# Reviewing a minibinder for a bacterial peroxiredoxin

The target is a bacterial thioredoxin-dependent peroxiredoxin, an enzyme that reduces peroxides.

Target sequence: MALNVGDKAPAFSAKDANGNTVSLAGLSGKKFVIYFYPKDDTPGCTKEACSFRDNWGTYRAQGIEVYGVSRDDAASHQAFASKYELPFSLLVDTDGSLSRAFDVDGGGYAKRVTFIVGPDGTIEQVYTTVNTATHATDILETIGA

The site is mostly helical and draws on two stretches of the target. One runs from K47 to Q62 and includes the polar S51, D54, N55 and T58. The other runs from loop residues A133 and T134, through helical T137, L140 and E141, to A145 at the end of the chain.

The binder is a 72-residue minibinder with two helices.

Starting sequence: SLSKKEKIEIFIRDARRSYERAIKMMEKEIEELEKKGDDPAELEEKKEDLKSAKRNVRIKMRALRRRLRKLR

A model of the two together, with the target as the first chain:
Amino acid sequence: MALNVGDKAPAFSAKDANGNTVSLAGLSGKKFVIYFYPKDDTPGCTKEACSFRDNWGTYRAQGIEVYGVSRDDAASHQAFASKYELPFSLLVDTDGSLSRAFDVDGGGYAKRVTFIVGPDGTIEQVYTTVNTATHATDILETIGA
Amino acid sequence: SLSKKEKIEIFIRDARRSYERAIKMMEKEIEELEKKGDDPAELEEKKEDLKSAKRNVRIKMRALRRRLRKLR
């Protein structure tokens, strides 16, 4: 069993596609989505990212930050975000350390799992089954946005 | 800062657009399965999934609009 609701999110520190550091400590006091996906610019992963893009106004209005994570490098993330106009950050996990910390390592790729982390670093929701086309909206309904 | 009413209005706008795109994607999948014509069981399953999705979207959007109407 991976991380469960009520667990503390593991400590992490990762770079986004622009080289900025994102860490659990730096997100203290903020609610955020961290969603893992296998690979940039593939059909399912594109649907999932576009779902968050299409709901971005709502995530911002609710004060919920969004981070996507895959094992793709920064250049791939930059191309993916530019191509689909993704307004949220994509974290670089080329060595798999972030995927392993969250126990979603699929042996060379990140499994499609999403965590909602509260302001105190507690995991509030875990999604291991994802409808990629509606995922971002489904989350908002579950948390009562 | 945004009011509760403004937050729900944004959510309704975003959810409607997001659901519309999801439905179009399902419709496209069905069109592709029809063109291939080699898996009638999957085609029927996807058609039923689409019908259920449209019903669920209607229910969810109605609930959101109801929440908006309850705010003053």

Its helix 1 lies across both stretches, while helix 2 reaches target E141 and A145. All structures and binding outcomes here come from computation, not experiment. Each step mutates the template, meaning the best design so far, and is compared with it.

## Step 1: L2Y, I8L and R72Q

With L2Y, I8L and R72Q together, predicted affinity rises, and all three enter the template. In the binder's opening loop, Y2 rests against target A61 as the leucine did. L8 on helix 1 grazes target A145, where isoleucine had no lasting contact, and position 72 has no steady partner before or after. These small differences do not clearly explain the gain, and no single mutation can be credited.

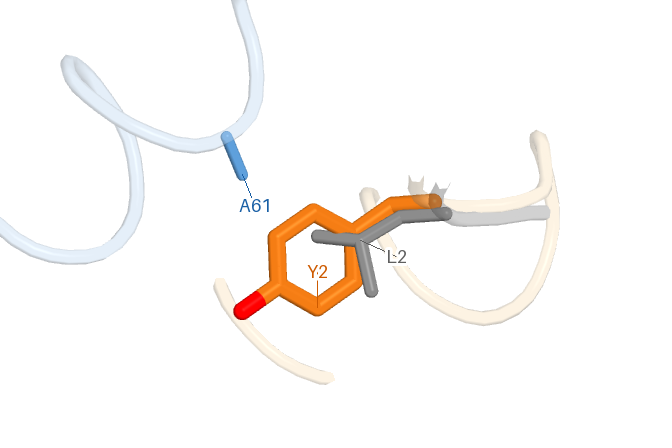
L2Y beside target A61, with the old side chain in gray, the new one in orange and the target residue in blue. Dashes in these pictures mark polar contacts in a single prediction; a bond that most other predictions lack is treated as absent in the text.

## Step 2: L64K

Predicted affinity rises with L64K on helix 2, so the template takes it. The leucine made no steady contact with the target, whereas the lysine forms a salt bridge with target E141. Binder K60 gives up its own bridge to that glutamate, and binder F11 loses touch with target T137. Position 64 may simply be the better place from which to offer E141 a positive charge.

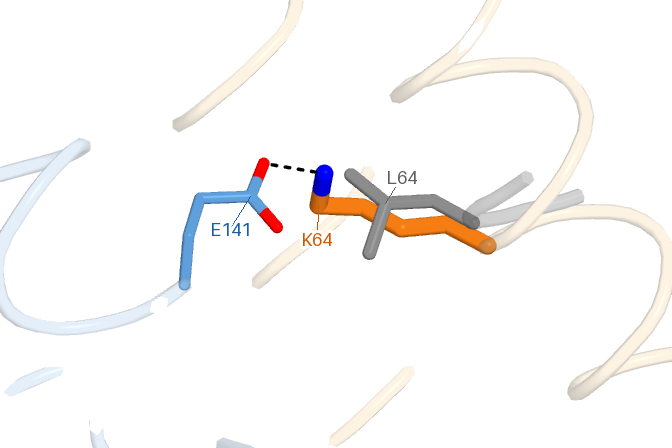
L64K shown with target E141.

## Step 3: D14Q

D14Q, on helix 1, makes predicted affinity fall and is dropped. The aspartate sits against target N55 and hydrogen-bonds to the backbone of G57 and T58 and to the T58 side chain. Glutamine keeps these interactions and also leans on G57, so the contacts do not explain the loss. Possibly a short, charged carboxylate suits these backbone groups better than a longer, neutral amide.

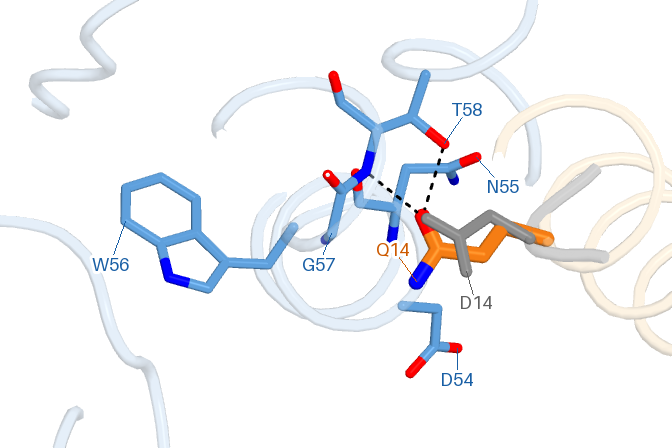
D14Q alongside target residues D54 through T58.

## Step 4: K7Q, F11V and R67S

Combining K7Q, F11V and R67S brings a large fall in predicted affinity, and the template stays as it is. In the template, K7 meets target A61, F11 nestles among target T58, L140, E141 and A145, and R67 hydrogen-bonds to the backbone of target A145. The variant has no reliable bound arrangement. Valine may be too small to replace the ring, but its effect cannot be separated from the others.

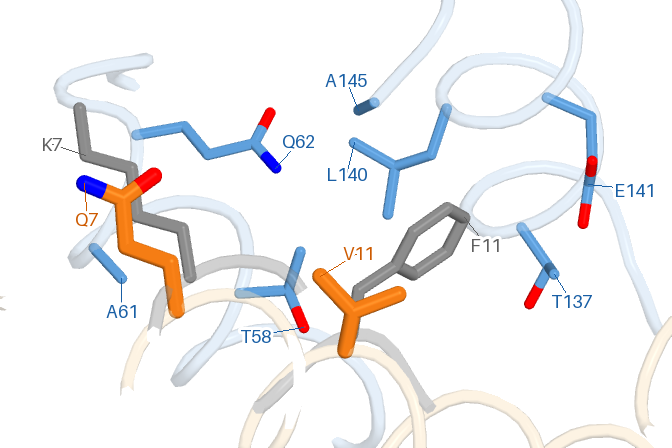
F11V and K7Q with target T58, A61, L140, E141 and A145.

## Step 5: S18Y

Predicted affinity falls sharply with S18Y on helix 1, and the serine stays. Its small hydroxyl-bearing side chain hydrogen-bonds to target N55 and T137, linking the two stretches of the site. With tyrosine, the binder cannot be placed with confidence. Tyrosine also has a hydroxyl, but carries it at the end of a rigid ring that probably does not fit here.

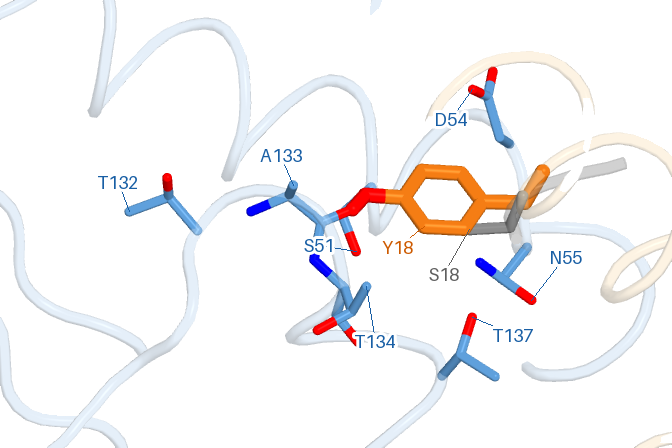
S18Y among target S51, D54, N55, A133 and T137.

## Step 6: F11R

F11R, on helix 1, lowers predicted affinity and is not kept. Like phenylalanine, arginine lies against target T58, L140 and A145, and it adds a salt bridge to E141 and a hydrogen bond to the A145 backbone. Meanwhile, binder R67 loses its bond to that backbone and binder Y19 loses contact with target T134. The new polar interactions may not repay these losses and the cost of partly burying a charge.

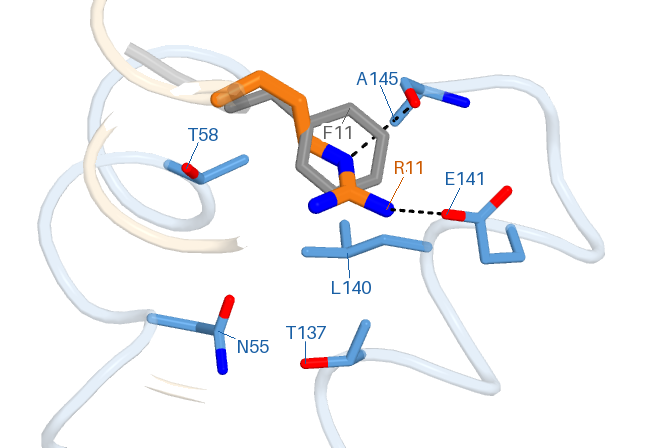
F11R with target T58, L140, E141 and A145.

## Step 7: F11Y, D14L and K60Y

When F11Y, D14L and K60Y are made together, predicted affinity falls steeply, and none is retained. No dependable binding mode emerges. Leucine cannot reproduce the side-chain hydrogen bonds from binder D14 to target G57 and T58. The tyrosines add a hydroxyl near target L140 and replace a lysine touching target E141, so any of the three could contribute.

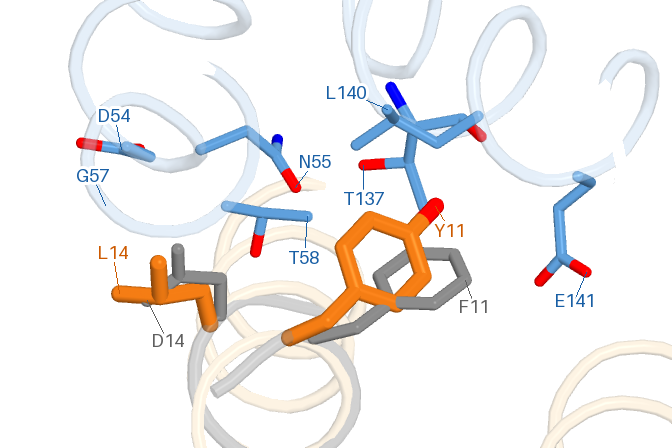
F11Y and D14L laid onto the template's pose, near target N55, G57, T58, L140 and E141.

## Step 8: F11I

F11I alone causes a large fall in predicted affinity, so phenylalanine remains. Isoleucine still touches target T58 and A145 but no longer reaches L140 or E141. As with F11R, binder Y19 parts from target T134, and binder R67 loses its bond to target A145. Hydrophobicity alone seems insufficient: the longer arginine reaches L140 and costs less, which suggests that reach and shape matter here.

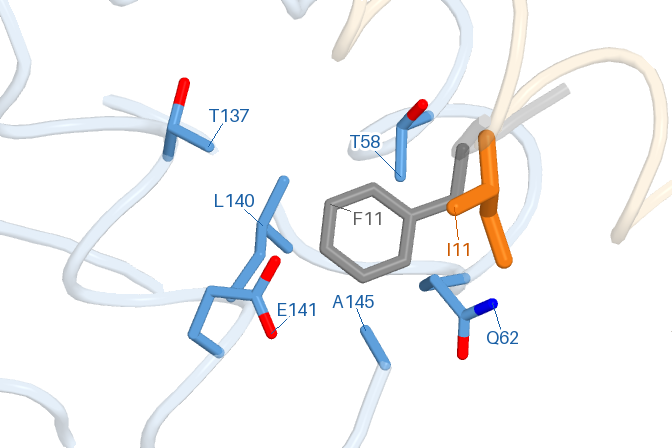
F11I shown with target T58, L140, E141 and A145.

## Step 9: A15Y, S18I and Y19H

The helix 1 mutations A15Y, S18I and Y19H send predicted affinity far down and are discarded. In the template, A15 only brushes target N55 and T137, S18 hydrogen-bonds to both, and Y19 covers target T134 and T137 while bonding to E141. The variant's placement is uncertain. Crowding at binder positions 15 and 18 is a plausible cause, though neither is isolated.

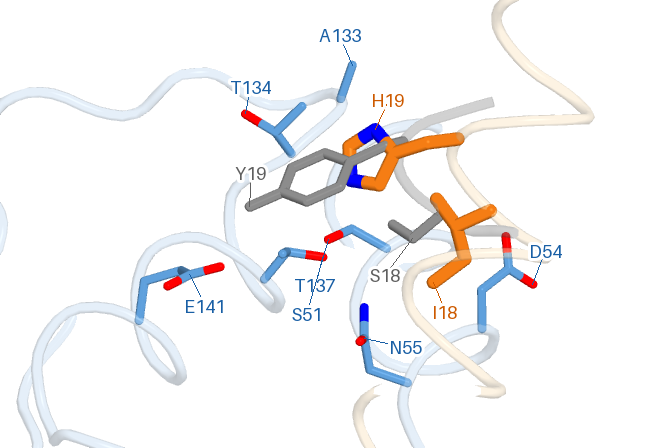
S18I and Y19H with target N55, T134, T137 and E141.

## Step 10: I10V, D14R and K64L

Predicted affinity falls heavily under I10V, D14R and K64L, leaving the template unchanged. The modelling yields no trustworthy complex. Valine shortens a side chain that rests on target G57 and T58, arginine reverses the charge facing their backbone, and leucine removes the salt bridge to target E141. Undoing step 2 probably accounts for some of the loss, but the shares are unknown.

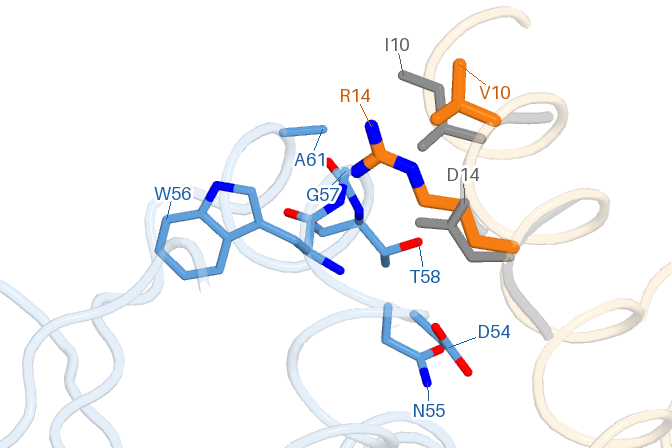
D14R and I10V superimposed on the template's pose, with target N55, G57, T58 and A61.

## Step 11: Y19L

Y19L leaves predicted affinity about level, and the template keeps its tyrosine. Leucine preserves the contact with target T134 and T137 but cannot hydrogen-bond to E141. The bond from binder S18 to target T137 also disappears. This suggests that position 19 contributes mainly by covering the threonines, and that its hydroxyl is dispensable.

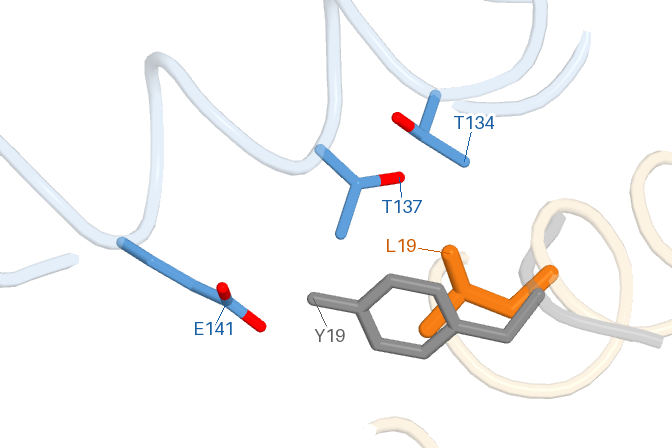
Y19L beside target T134, T137 and E141.

## Step 12: F11M, S18K and M25Y

F11M, S18K and M25Y together produce a steep fall in predicted affinity and are set aside. With no credible bound structure, only the old contacts offer clues. The binder loses the ring against target L140, the serine between target N55 and T137, and the methionine against target K47. Earlier steps show that positions 11 and 18 are both sensitive, while the effect of M25Y remains unknown.

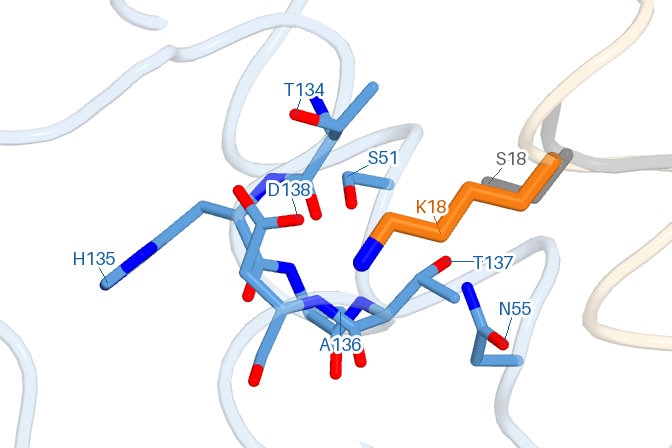
S18K laid onto the template's pose, among target S51, N55, T134 and T137.

## Step 13: Y19F, R21K and R67E

With Y19F, R21K and R67E, predicted affinity falls far below that of the template, which stands. The variant finds no convincing position on the target. Y19F removes the hydroxyl that bonds to target E141, and R21K keeps a positive charge where arginine paired with target D54. R67E replaces a hydrogen-bond donor to the backbone of target A145 with an acid. That reversal, near the target's carboxyl terminus, is a reasonable suspect, but it is not tested alone.

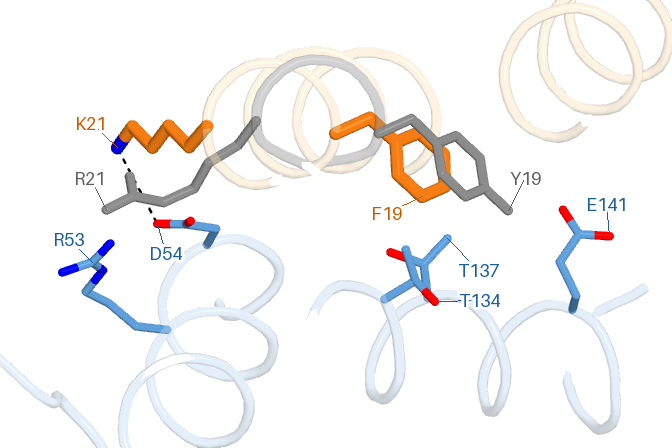
Y19F and R21K with target R53, D54, T134, T137 and E141.

## Step 14: D14Y, S18N and K60N

The combination of D14Y, S18N and K60N lowers predicted affinity greatly and is not adopted. Its bound geometry is unresolved. A bulky ring replaces the aspartate that bonds to target G57 and T58, an amide replaces the hydroxyl between target N55 and T137, and the side chain touching target E141 becomes shorter and neutral. This step alone cannot apportion the loss.

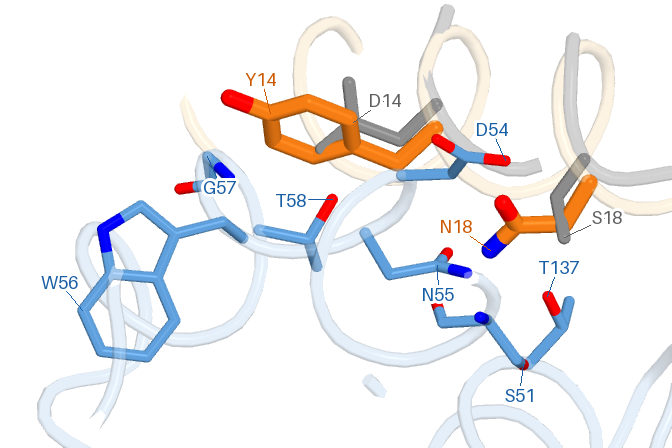
D14Y and S18N overlaid on the template's pose, with target S51, N55, G57, T58 and T137.

## Step 15: S18L

Predicted affinity falls a long way with S18L, and the template is unchanged. The binder again lacks a well-defined placement. Leucine adds bulk, and its side chain cannot hydrogen-bond to target N55 or T137 as serine does. It would probably cover these polar groups without giving them a partner.

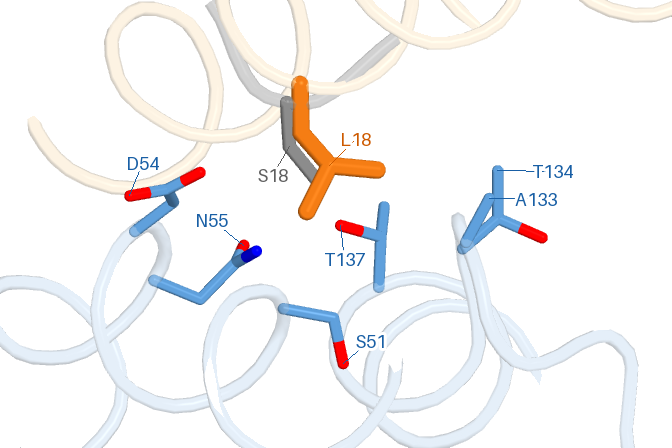
S18L with target S51, N55, A133 and T137.

## Step 16: S18N

On its own, S18N raises predicted affinity and joins the template. Asparagine keeps the hydrogen bonds to target N55 and T137, adds others to S51 and the A133 backbone, and fits against S51 and D54. Nearby, binder F11 gains a backbone hydrogen bond with target T58, and binder D14 comes into contact with target D54.

A compact amide that both donates and accepts hydrogen bonds appears to suit this polar niche, where serine reaches fewer partners, tyrosine seems too large and the similarly sized leucine offers no polar group. The loss in step 14 therefore probably stems from D14Y, K60N or their interplay with N18.

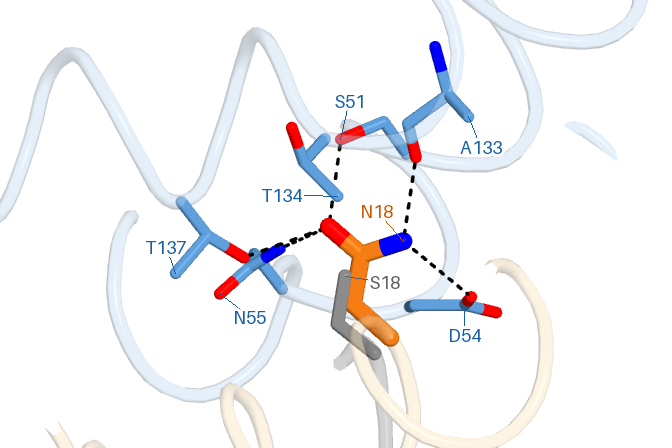
S18N among target S51, D54, N55, A133 and T137.

## Step 17: R21T

After R21T on helix 1, predicted affinity is essentially unchanged, and the template retains arginine. R21 touches target C50 and forms a salt bridge with D54, but also lies near the target's positive R53. Threonine hydrogen-bonds to D54 instead. Elsewhere, binder M25 picks up target C50, binder K60 regains its salt bridge to target E141, binder K64 settles against that glutamate, and binder K7 leaves target A61. These shifts and the relief of repulsion may offset the lost bridge.

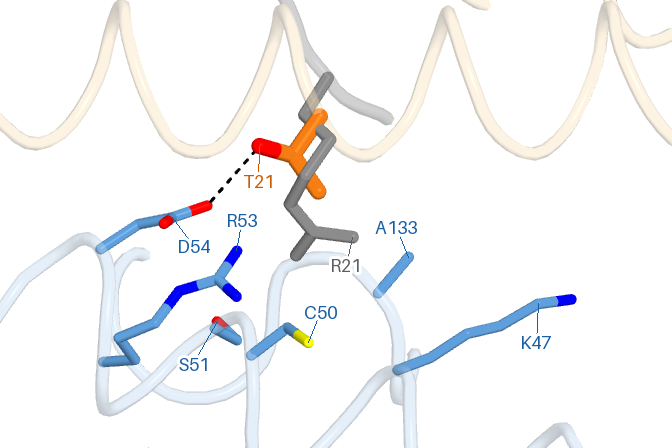
R21T beside target C50, R53 and D54.

## The design carrying L2Y, I8L, S18N, L64K and R72Q

The best design comes from step 16 and includes the mutations of steps 1 and 2. Its predicted affinity is far above that of the start, and its interface is modelled with confidence.

Final sequence: SYSKKEKLEIFIRDARRNYERAIKMMEKEIEELEKKGDDPAELEEKKEDLKSAKRNVRIKMRAKRRRLRKLQ

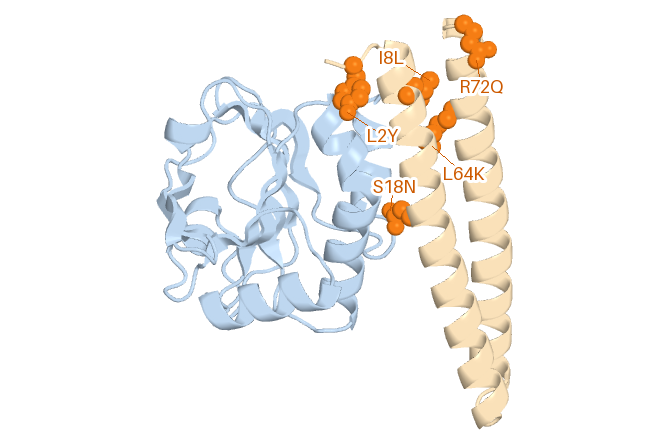
The final complex, with the target in pale blue, the binder in pale orange and side chains that differ from the start as orange spheres.

## What this target wants from a binder

The predictions favor an interface built on binder positions 11, 14 and 18, along one face of helix 1. Position 11 does best with phenylalanine, whose ring spans target T58, L140, E141 and A145. Position 14 prefers aspartate, bonded to target G57 and T58, even over a glutamine with similar contacts. Position 18 calls for a compact polar side chain, with asparagine best among those tried at tying the two stretches of the site together.

Around this core, the predictions favor lysine at binder position 64, opposite target E141. Keeping binder R67 near target A145 is prudent, although it is only ever mutated alongside other residues. Y2, L8 and Q72 are supported only as a group. Binder positions 19 and 21 look more forgiving, accepting leucine and threonine respectively with little change in predicted affinity.

The changes to avoid, as modelled, are a shorter branched or positively charged side chain at 11, replacement of the aspartate at 14, and a bulky or nonpolar residue at 18. An added salt bridge is no guarantee of a gain: pairing with target E141 accompanies a rise in predicted affinity from position 64, but a fall when it costs the aromatic ring at position 11.